The target is a bacterial 2Fe-2S ferredoxin-type domain-containing protein.

Target sequence: MPNIIFIQPDKSEQHISVTSGTSVKDGAVDNSVVGIDANCGGSCACATCHIYIAPEWVGKIEGAEEEENDLLDSATNVQDNSRLSCQIVMTDAMDGLKVYVPVSA

Starting minibinder: SEAYEREIIFRNARKIGLLDELLRLLRESPDALIAMIQAYRLNWKMKRGLLTQEDKALFSRIGEKHYPIMMIIIKVNKYMREQ

Structure prediction before any mutation:
Amino acid sequence: MPNIIFIQPDKSEQHISVTSGTSVKDGAVDNSVVGIDANCGGSCACATCHIYIAPEWVGKIEGAEEEENDLLDSATNVQDNSRLSCQIVMTDAMDGLKVYVPVSA
Amino acid sequence: SEAYEREIIFRNARKIGLLDELLRLLRESPDALIAMIQAYRLNWKMKRGLLTQEDKALFSRIGEKHYPIMMIIIKVNKYMREQ
Repeated sequence: MPNIIFIQPDKSEQHISVTSGTSVKDGAVDNSVVGIDANCGGSCACATCHIYIAPEWVGKIEGAEEEENDLLDSATNVQDNSRLSCQIVMTDAMDGLKVYVPVSA
Repeated sequence: SEAYEREIIFRNARKIGLLDELLRLLRESPDALIAMIQAYRLNWKMKRGLLTQEDKALFSRIGEKHYPIMMIIIKVNKYMREQ
């Protein structure tokens, strides 16, 4: 089971194990990670599942598709390493994926 | 007003080549026009960081039921911000 590491704004870490095929958003919601909201569902229309990919991981995972980039444009505090966590599906190769939870706006 | 918002949405959808598809989608469902207006308003609130929990739930329901309309509205609002 691959692990996801969530870094909170206060720099605390949450290490969450998920079954391959689980989205980063679902892993966060299922394990009560603060700052990632269940209300958006799978469509991510409200962009509340916004996270930052750790720099060492950016080149190791597939980039955002056009629709994700359109949705991200409506979010606040978007950076080059911004993603919607609902769009990142965990695989065994992604074990140890590190993501930062944005400061709540 | 709602009428003004419709005019703005249709004008800008025309400019980005999506008006015909939008009008087709609006005819397919009796609640599609209301969903369009709600998506327009909610996306503006989202850009300013003003969505309440109730707003987020509504936006999620629109994304589930009216995804193509929601995506057109997001593109329209992005175009408008870039003008």

Every structure here, and every gain, loss or lack of change in binding, is a computational estimate rather than a measurement.

The first trial changes the starting design, the initial baseline, by K56Y/S60D/R81H. The predicted outcome for binding is a steep decline. The edits remove the binder's salt bridges from Lys56 (helix 4) to target Asp37 and from Arg81 (helix 5) to target Asp73, and replace Ser60, which hydrogen-bonds to the backbone of target Asn39. The variant has no reliable pose. Losing positive charge against an acidic surface may be responsible.

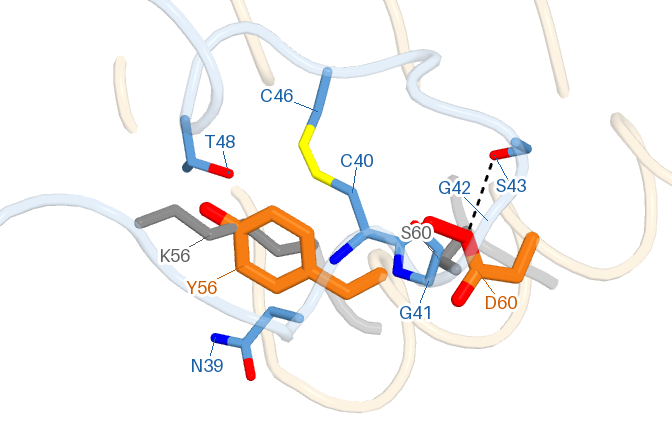
K56Y and S60D near target Asn39, Cys46 and Thr48, with old side chains gray, new ones orange and target residues blue. In every panel, a dashed line is a polar contact in that particular model; the discussion ignores those that don't recur across predictions.

When introduced into the baseline, N43D is predicted to impair binding severely. The binder's Asn43, in helix 3, hydrogen-bonds to target Ser74, and the variant cannot be placed with confidence. Aspartate keeps the shape but loses the amide donor and brings negative charge near the target's acidic helix. Either could be costly.

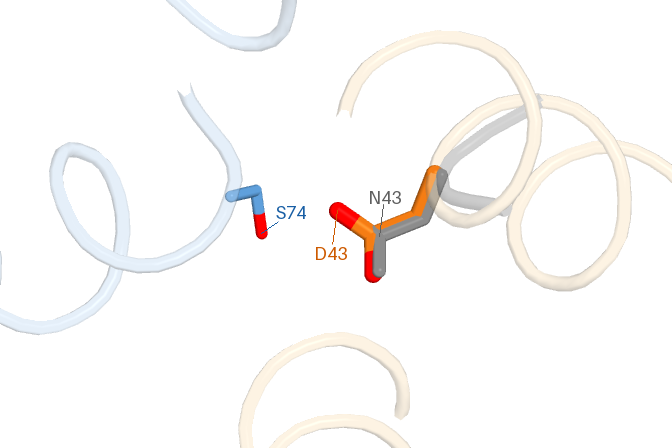
N43D beside target Ser74, with the variant laid onto the baseline's pose.

With M71R, binding would probably be compromised. The binder's Met71, in helix 5, lies against target Glu67 and Leu71. Arginine stays against Glu67, hydrogen-bonds to its backbone and forms a salt bridge with target Asp70, but leaves Leu71. The new polar contacts apparently do not repay the lost hydrophobic packing.

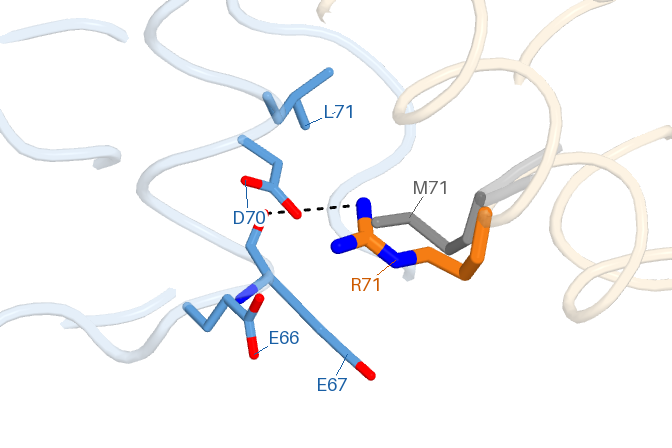
M71R among target Glu66, Glu67, Asp70 and Leu71.

The next trial makes G63A/Y67F/M70A. The predicted result is a decline in binding. In the baseline, Gly63 (helix 4) grazes target Ser43, while in helix 5 Tyr67 rests on target Ser43 and Glu67 and Met70 on target Ala45. Phenylalanine lacks the hydroxyl that can hydrogen-bond to Glu67, and alanine at 70 has much less reach. Without a dependable pose, the blame cannot be apportioned.

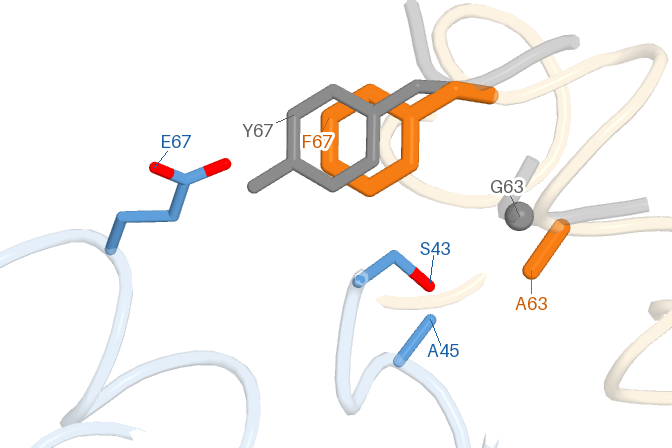
Y67F and G63A near target Ser43, Ala45 and Glu67.

Introducing I74V/R81L is expected to weaken binding sharply. Both positions are in the binder's helix 5, where Ile74 packs against target Asp70 and Leu71 and Arg81 pairs with target Asp73. Valine trims the first side chain, and leucine cannot form the salt bridge. No convincing pose emerges, and this trial alone cannot separate the edits.

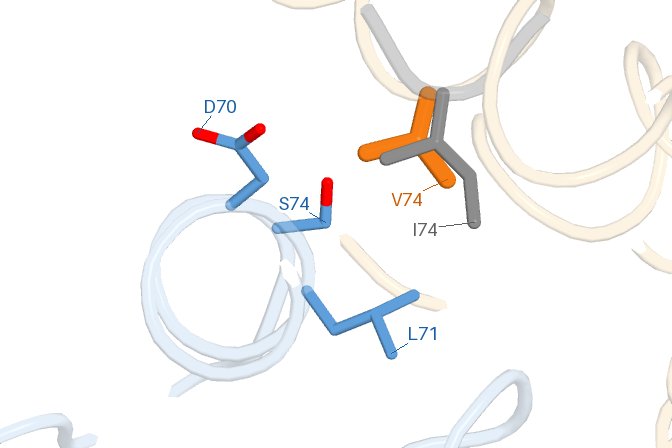
I74V beside target Asp70, Leu71 and Ser74.

If K78A were made, binding would probably be badly compromised. The binder's Lys78, also in helix 5, forms a salt bridge with target Asp70 and lies along Asp73. Alanine offers neither the charge nor the length, and the model no longer settles on a pose, suggesting that this lysine is an anchor.

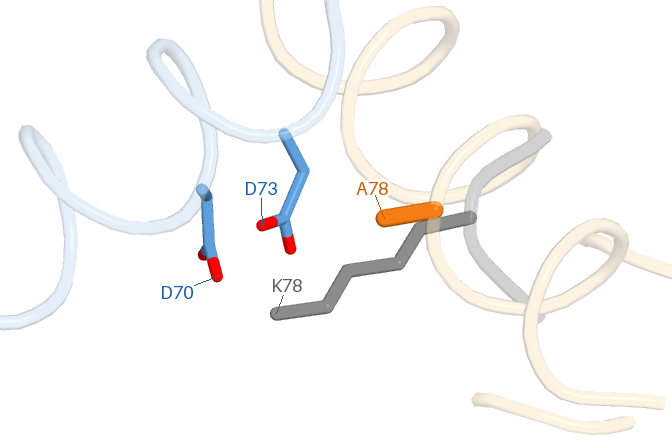
K78A facing target Asp70 and Asp73.

I74V is then made by itself. The predicted outcome is an improvement in binding. Valine touches target Asp70 and Leu71 just as isoleucine does, so the contacts do not explain the gain, though the smaller side chain may fit more easily. The result points to R81L as the harmful part of the earlier pair. I74V enters the baseline.

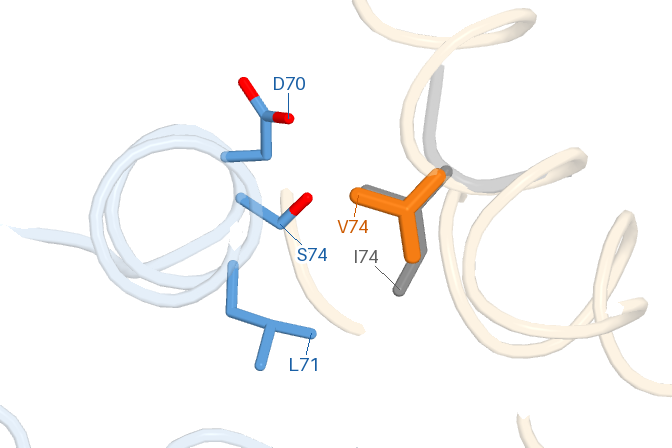
I74V against target Asp70, Leu71 and Ser74.

Added to this baseline, K47I/V74N is predicted to impair binding greatly. The binder's Lys47, in helix 3, hydrogen-bonds to the backbone of target Asp73 and leans on Ser74. Isoleucine has no side-chain donor, while asparagine at 74 puts a polar group where valine meets target Leu71. Either could explain why the pose becomes uncertain.

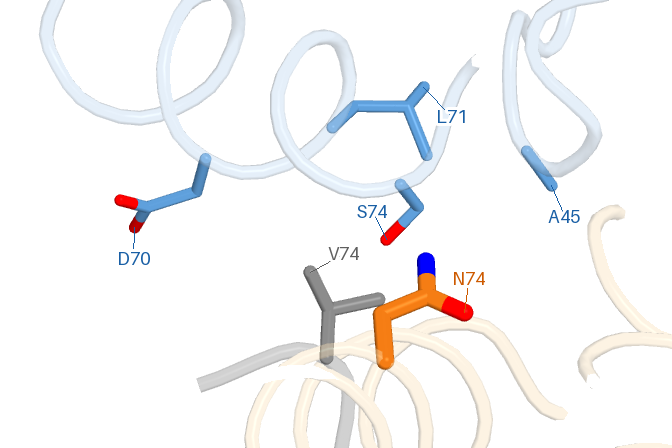
V74N near target Ala45, Asp70, Leu71 and Ser74.

M70K would probably compromise binding. Lysine still reaches target Ala45, as methionine does, but the binder's Tyr67 loses its packing against target Ser43. A charged group seems poorly suited to this nonpolar spot, even on an acidic target.

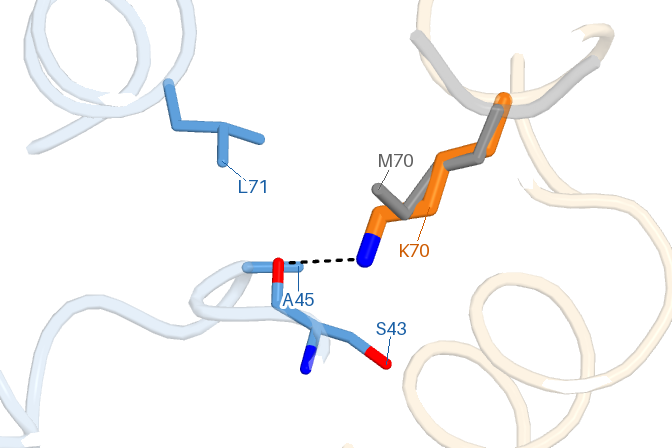
M70K near target Ser43, Ala45 and Leu71.

Another trial combines L51N/K56E/M71I. The modelled outcome is a large decline in binding, with no trustworthy pose. Leu51, in a binder loop, only brushes target Cys46, and isoleucine at 71 puts a branched side chain against target Glu67 and Leu71. The charge reversal is the natural suspect, since Lys56 pairs with target Asp37 and glutamate should repel it, but that edit is not isolated.

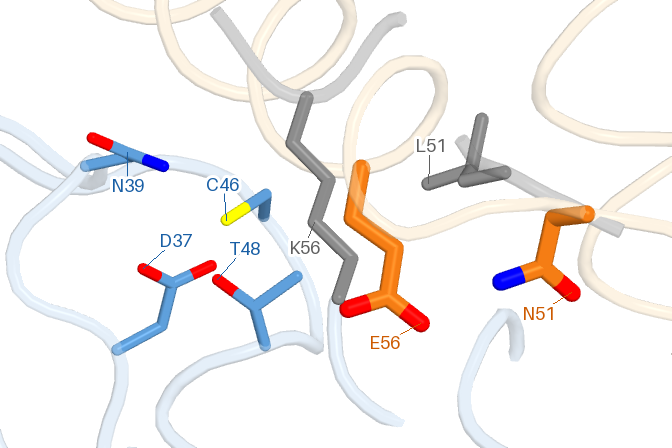
K56E and L51N near target Asp37, Asn39, Cys46 and Thr48.

When introduced alone, M46Q has essentially no predicted effect on binding. At this helix 3 position, glutamine keeps methionine's packing against target Cys46, Ala47 and Ser74 and adds a hydrogen bond to the Ala47 backbone. The binder's Lys47 gains a bond to the backbone of target Ala75, while its Phe59 loses contact with target Ala45. The changes may cancel, and the baseline keeps methionine.

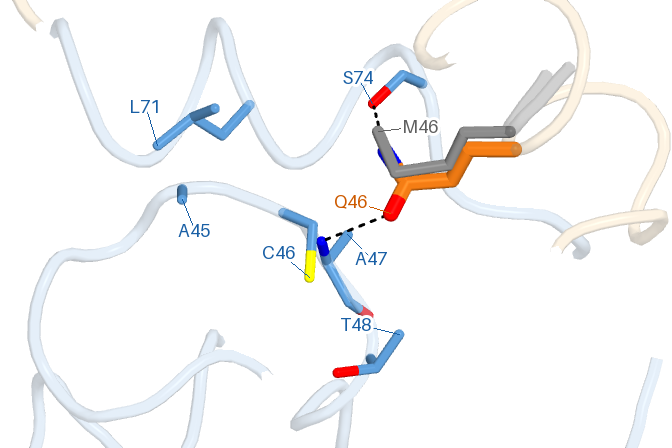
M46Q among target Cys46, Ala47 and Ser74.

If G63D/E64G/M71F were made, binding would probably be much weaker. Where the binder's Gly63 hardly meets the target, aspartate hydrogen-bonds to target Ser43 and the backbone of Cys44 and Ala45. Glycine at 64 gives up light contact with the same loop, and phenylalanine at 71 adds target Asp70 to methionine's partners. However, the binder's Gln53 loses its bond to target Asn39, and Phe59 and Tyr67 each lose some packing. Burying a charge, loosening helix 4 with glycine or crowding the interface could each outweigh the new bonds.

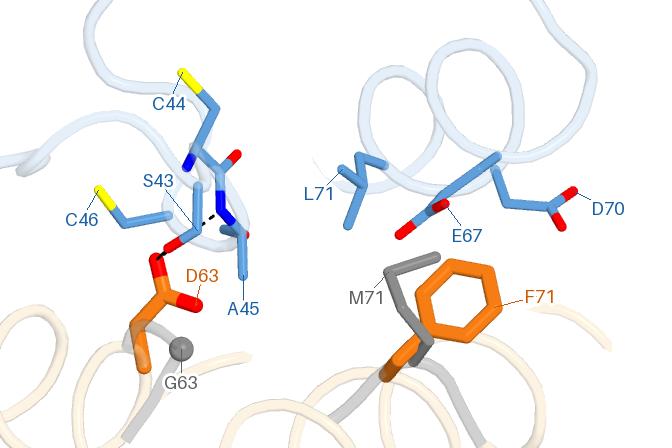
G63D and M71F near target Ser43, Cys44, Ala45, Glu67, Asp70 and Leu71.

The binder next receives K56E/Y67L. Predicted binding falls steeply, and the pose is unresolved. Glutamate again replaces the lysine that pairs with target Asp37, and leucine cannot reproduce Tyr67's hydrogen bond to target Glu67. Every variant lacking Lys56 has fared badly, though each carries other edits.

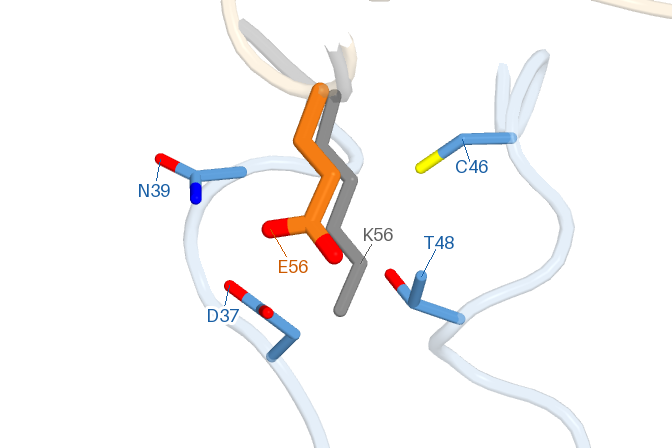
K56E near target Asp37, Asn39, Cys46 and Thr48, with the variant laid onto the baseline's pose.

Introducing F59R/K78Y is expected to impair binding heavily. The binder's Phe59, in helix 4, covers target Ala45 and Cys46, an unpromising place for arginine's charge. Tyrosine at 78 removes the salt bridge to target Asp70. No credible pose results, consistent with the cost of losing that lysine in K78A.

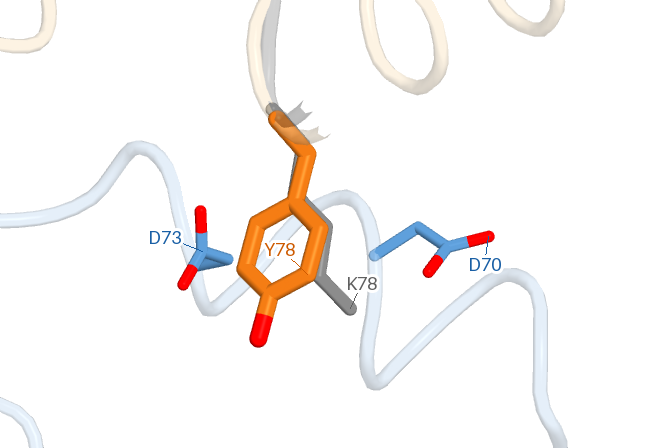
K78Y near target Asp70 and Asp73, with the variant laid onto the baseline's pose.

With N43H/Q53E/G63S, binding would probably be severely compromised. The edits replace the binder amides that hydrogen-bond to target Ser74 (Asn43) and Asn39 (Gln53, in helix 4), and add a side chain beside target Ser43. Glutamate also brings negative charge toward the loop bearing target Asp37. The variant's placement is too uncertain to single out a cause.

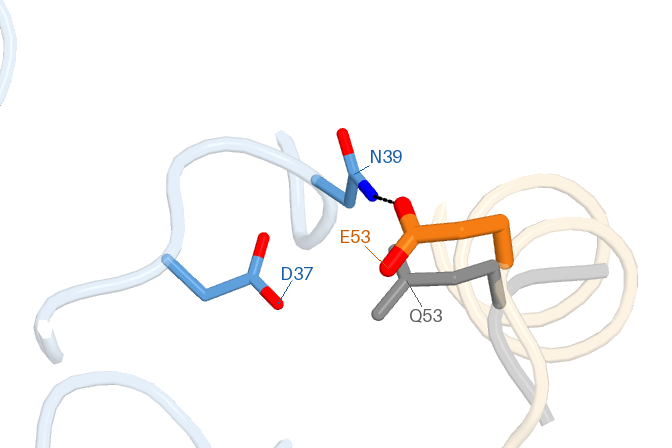
Q53E near target Asp37 and Asn39.

The following trial pairs the edits M46Q/F59L. The predicted outcome for binding is an improvement. The binder's Gln46 again bonds to the backbone of target Ala47, and Lys47 to that of Ala75. Leucine at 59 retains contact with both target Ala45 and Cys46, whereas phenylalanine loses Ala45 with M46Q alone. Since that single edit is neutral, the smaller hydrophobic residue seems to make the difference, at least alongside glutamine. Both edits join the baseline.

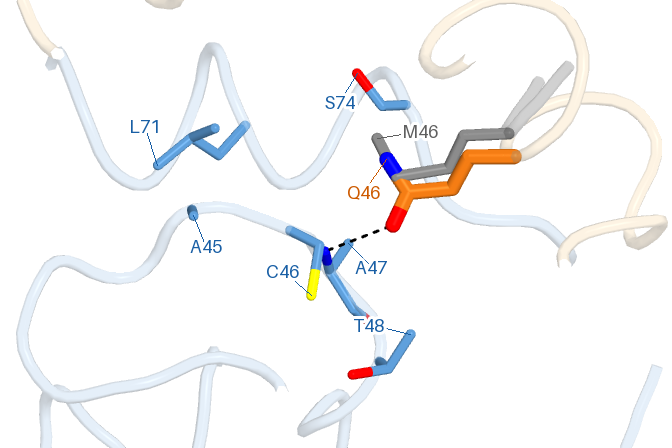
M46Q near target Ala45, Cys46, Ala47 and Ser74.

When added to this baseline, K15R/Y67R/M70F leaves predicted binding about the same. Arginine at 67 replaces tyrosine's hydrogen bond to target Glu67 with a salt bridge and bonds to the backbone of target Ser43. Phenylalanine at 70 extends the packing from target Ala45 to Leu71. Position 15, in helix 1, has no lasting target contact with either side chain. The binder's Gln46 loses its bond to target Ala47, possibly offsetting the gains, and the edits are not kept.

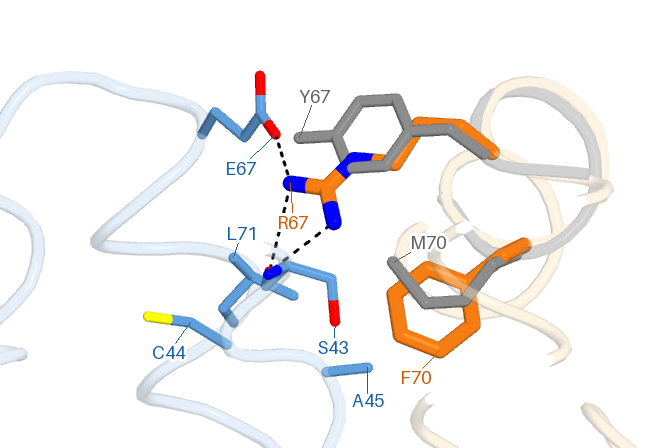
Y67R and M70F among target Ser43, Ala45, Glu67 and Leu71.

If Y67R/M70F/E82Q were made instead, binding would probably be improved. The binder's Arg67 again pairs with target Glu67, now bonding to the backbone of Cys44, and Phe70 spans target Ala45 and Leu71. Gln46 keeps its hydrogen bond, although Leu59 slips off target Ala45. Position 82, in helix 5, makes no stable target contact before or after. Removing its negative charge may help near an acidic surface, but this variant also lacks K15R, so the credit is uncertain. All three edits are kept.

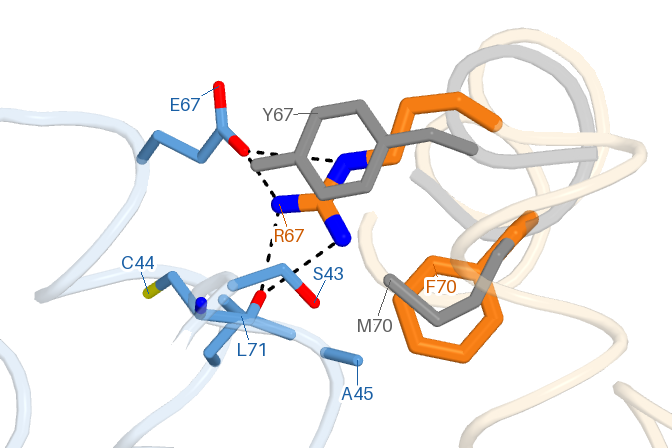
Y67R and M70F among target Cys44, Ala45, Glu67 and Leu71.

This design, carrying M46Q/F59L/Y67R/M70F/I74V/E82Q, is the best overall, with a confidently modelled interface and far better predicted binding than the start.

Final sequence: SEAYEREIIFRNARKIGLLDELLRLLRESPDALIAMIQAYRLNWKQKRGLLTQEDKALLSRIGEKHRPIFMIIVKVNKYMRQQ

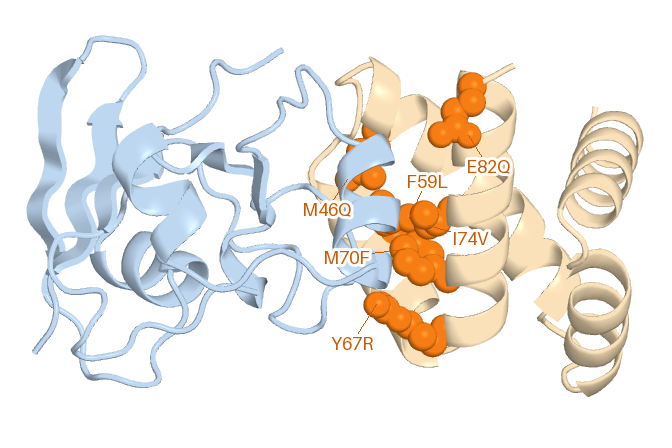
The final complex, with the target pale blue, the binder pale orange and side chains that differ from the start as orange spheres.

The predictions favor a binder that meets this target's acidic residues with long, positive side chains: Lys75 and Lys78 at Asp70, Arg81 at Asp73, Lys56 at Asp37 and Arg67 at Glu67. The evidence is most direct for Lys78, while Lys75 is untested. Within that charged border they favor hydrophobic packing of the right size, with Leu59 on target Cys46, Phe70 across Ala45 and Leu71, and Met71 and a compact Val74 on Leu71. Hydrogen-bond donors complete the interface: the binder's Asn43 at target Ser74, Gln53 at Asn39, Gln46 at the Ala47 backbone and Lys47 at the backbone of Asp73 and Ala75.

The predictions argue against removing the basic anchors, adding acidic residues at the interface, or putting charge at binder positions 70 and 71. Position 63 is safest left as glycine, although its replacements all come with other edits. Extra hydrogen bonds and salt bridges are not enough in themselves, and appear to help only when the surrounding packing largely survives.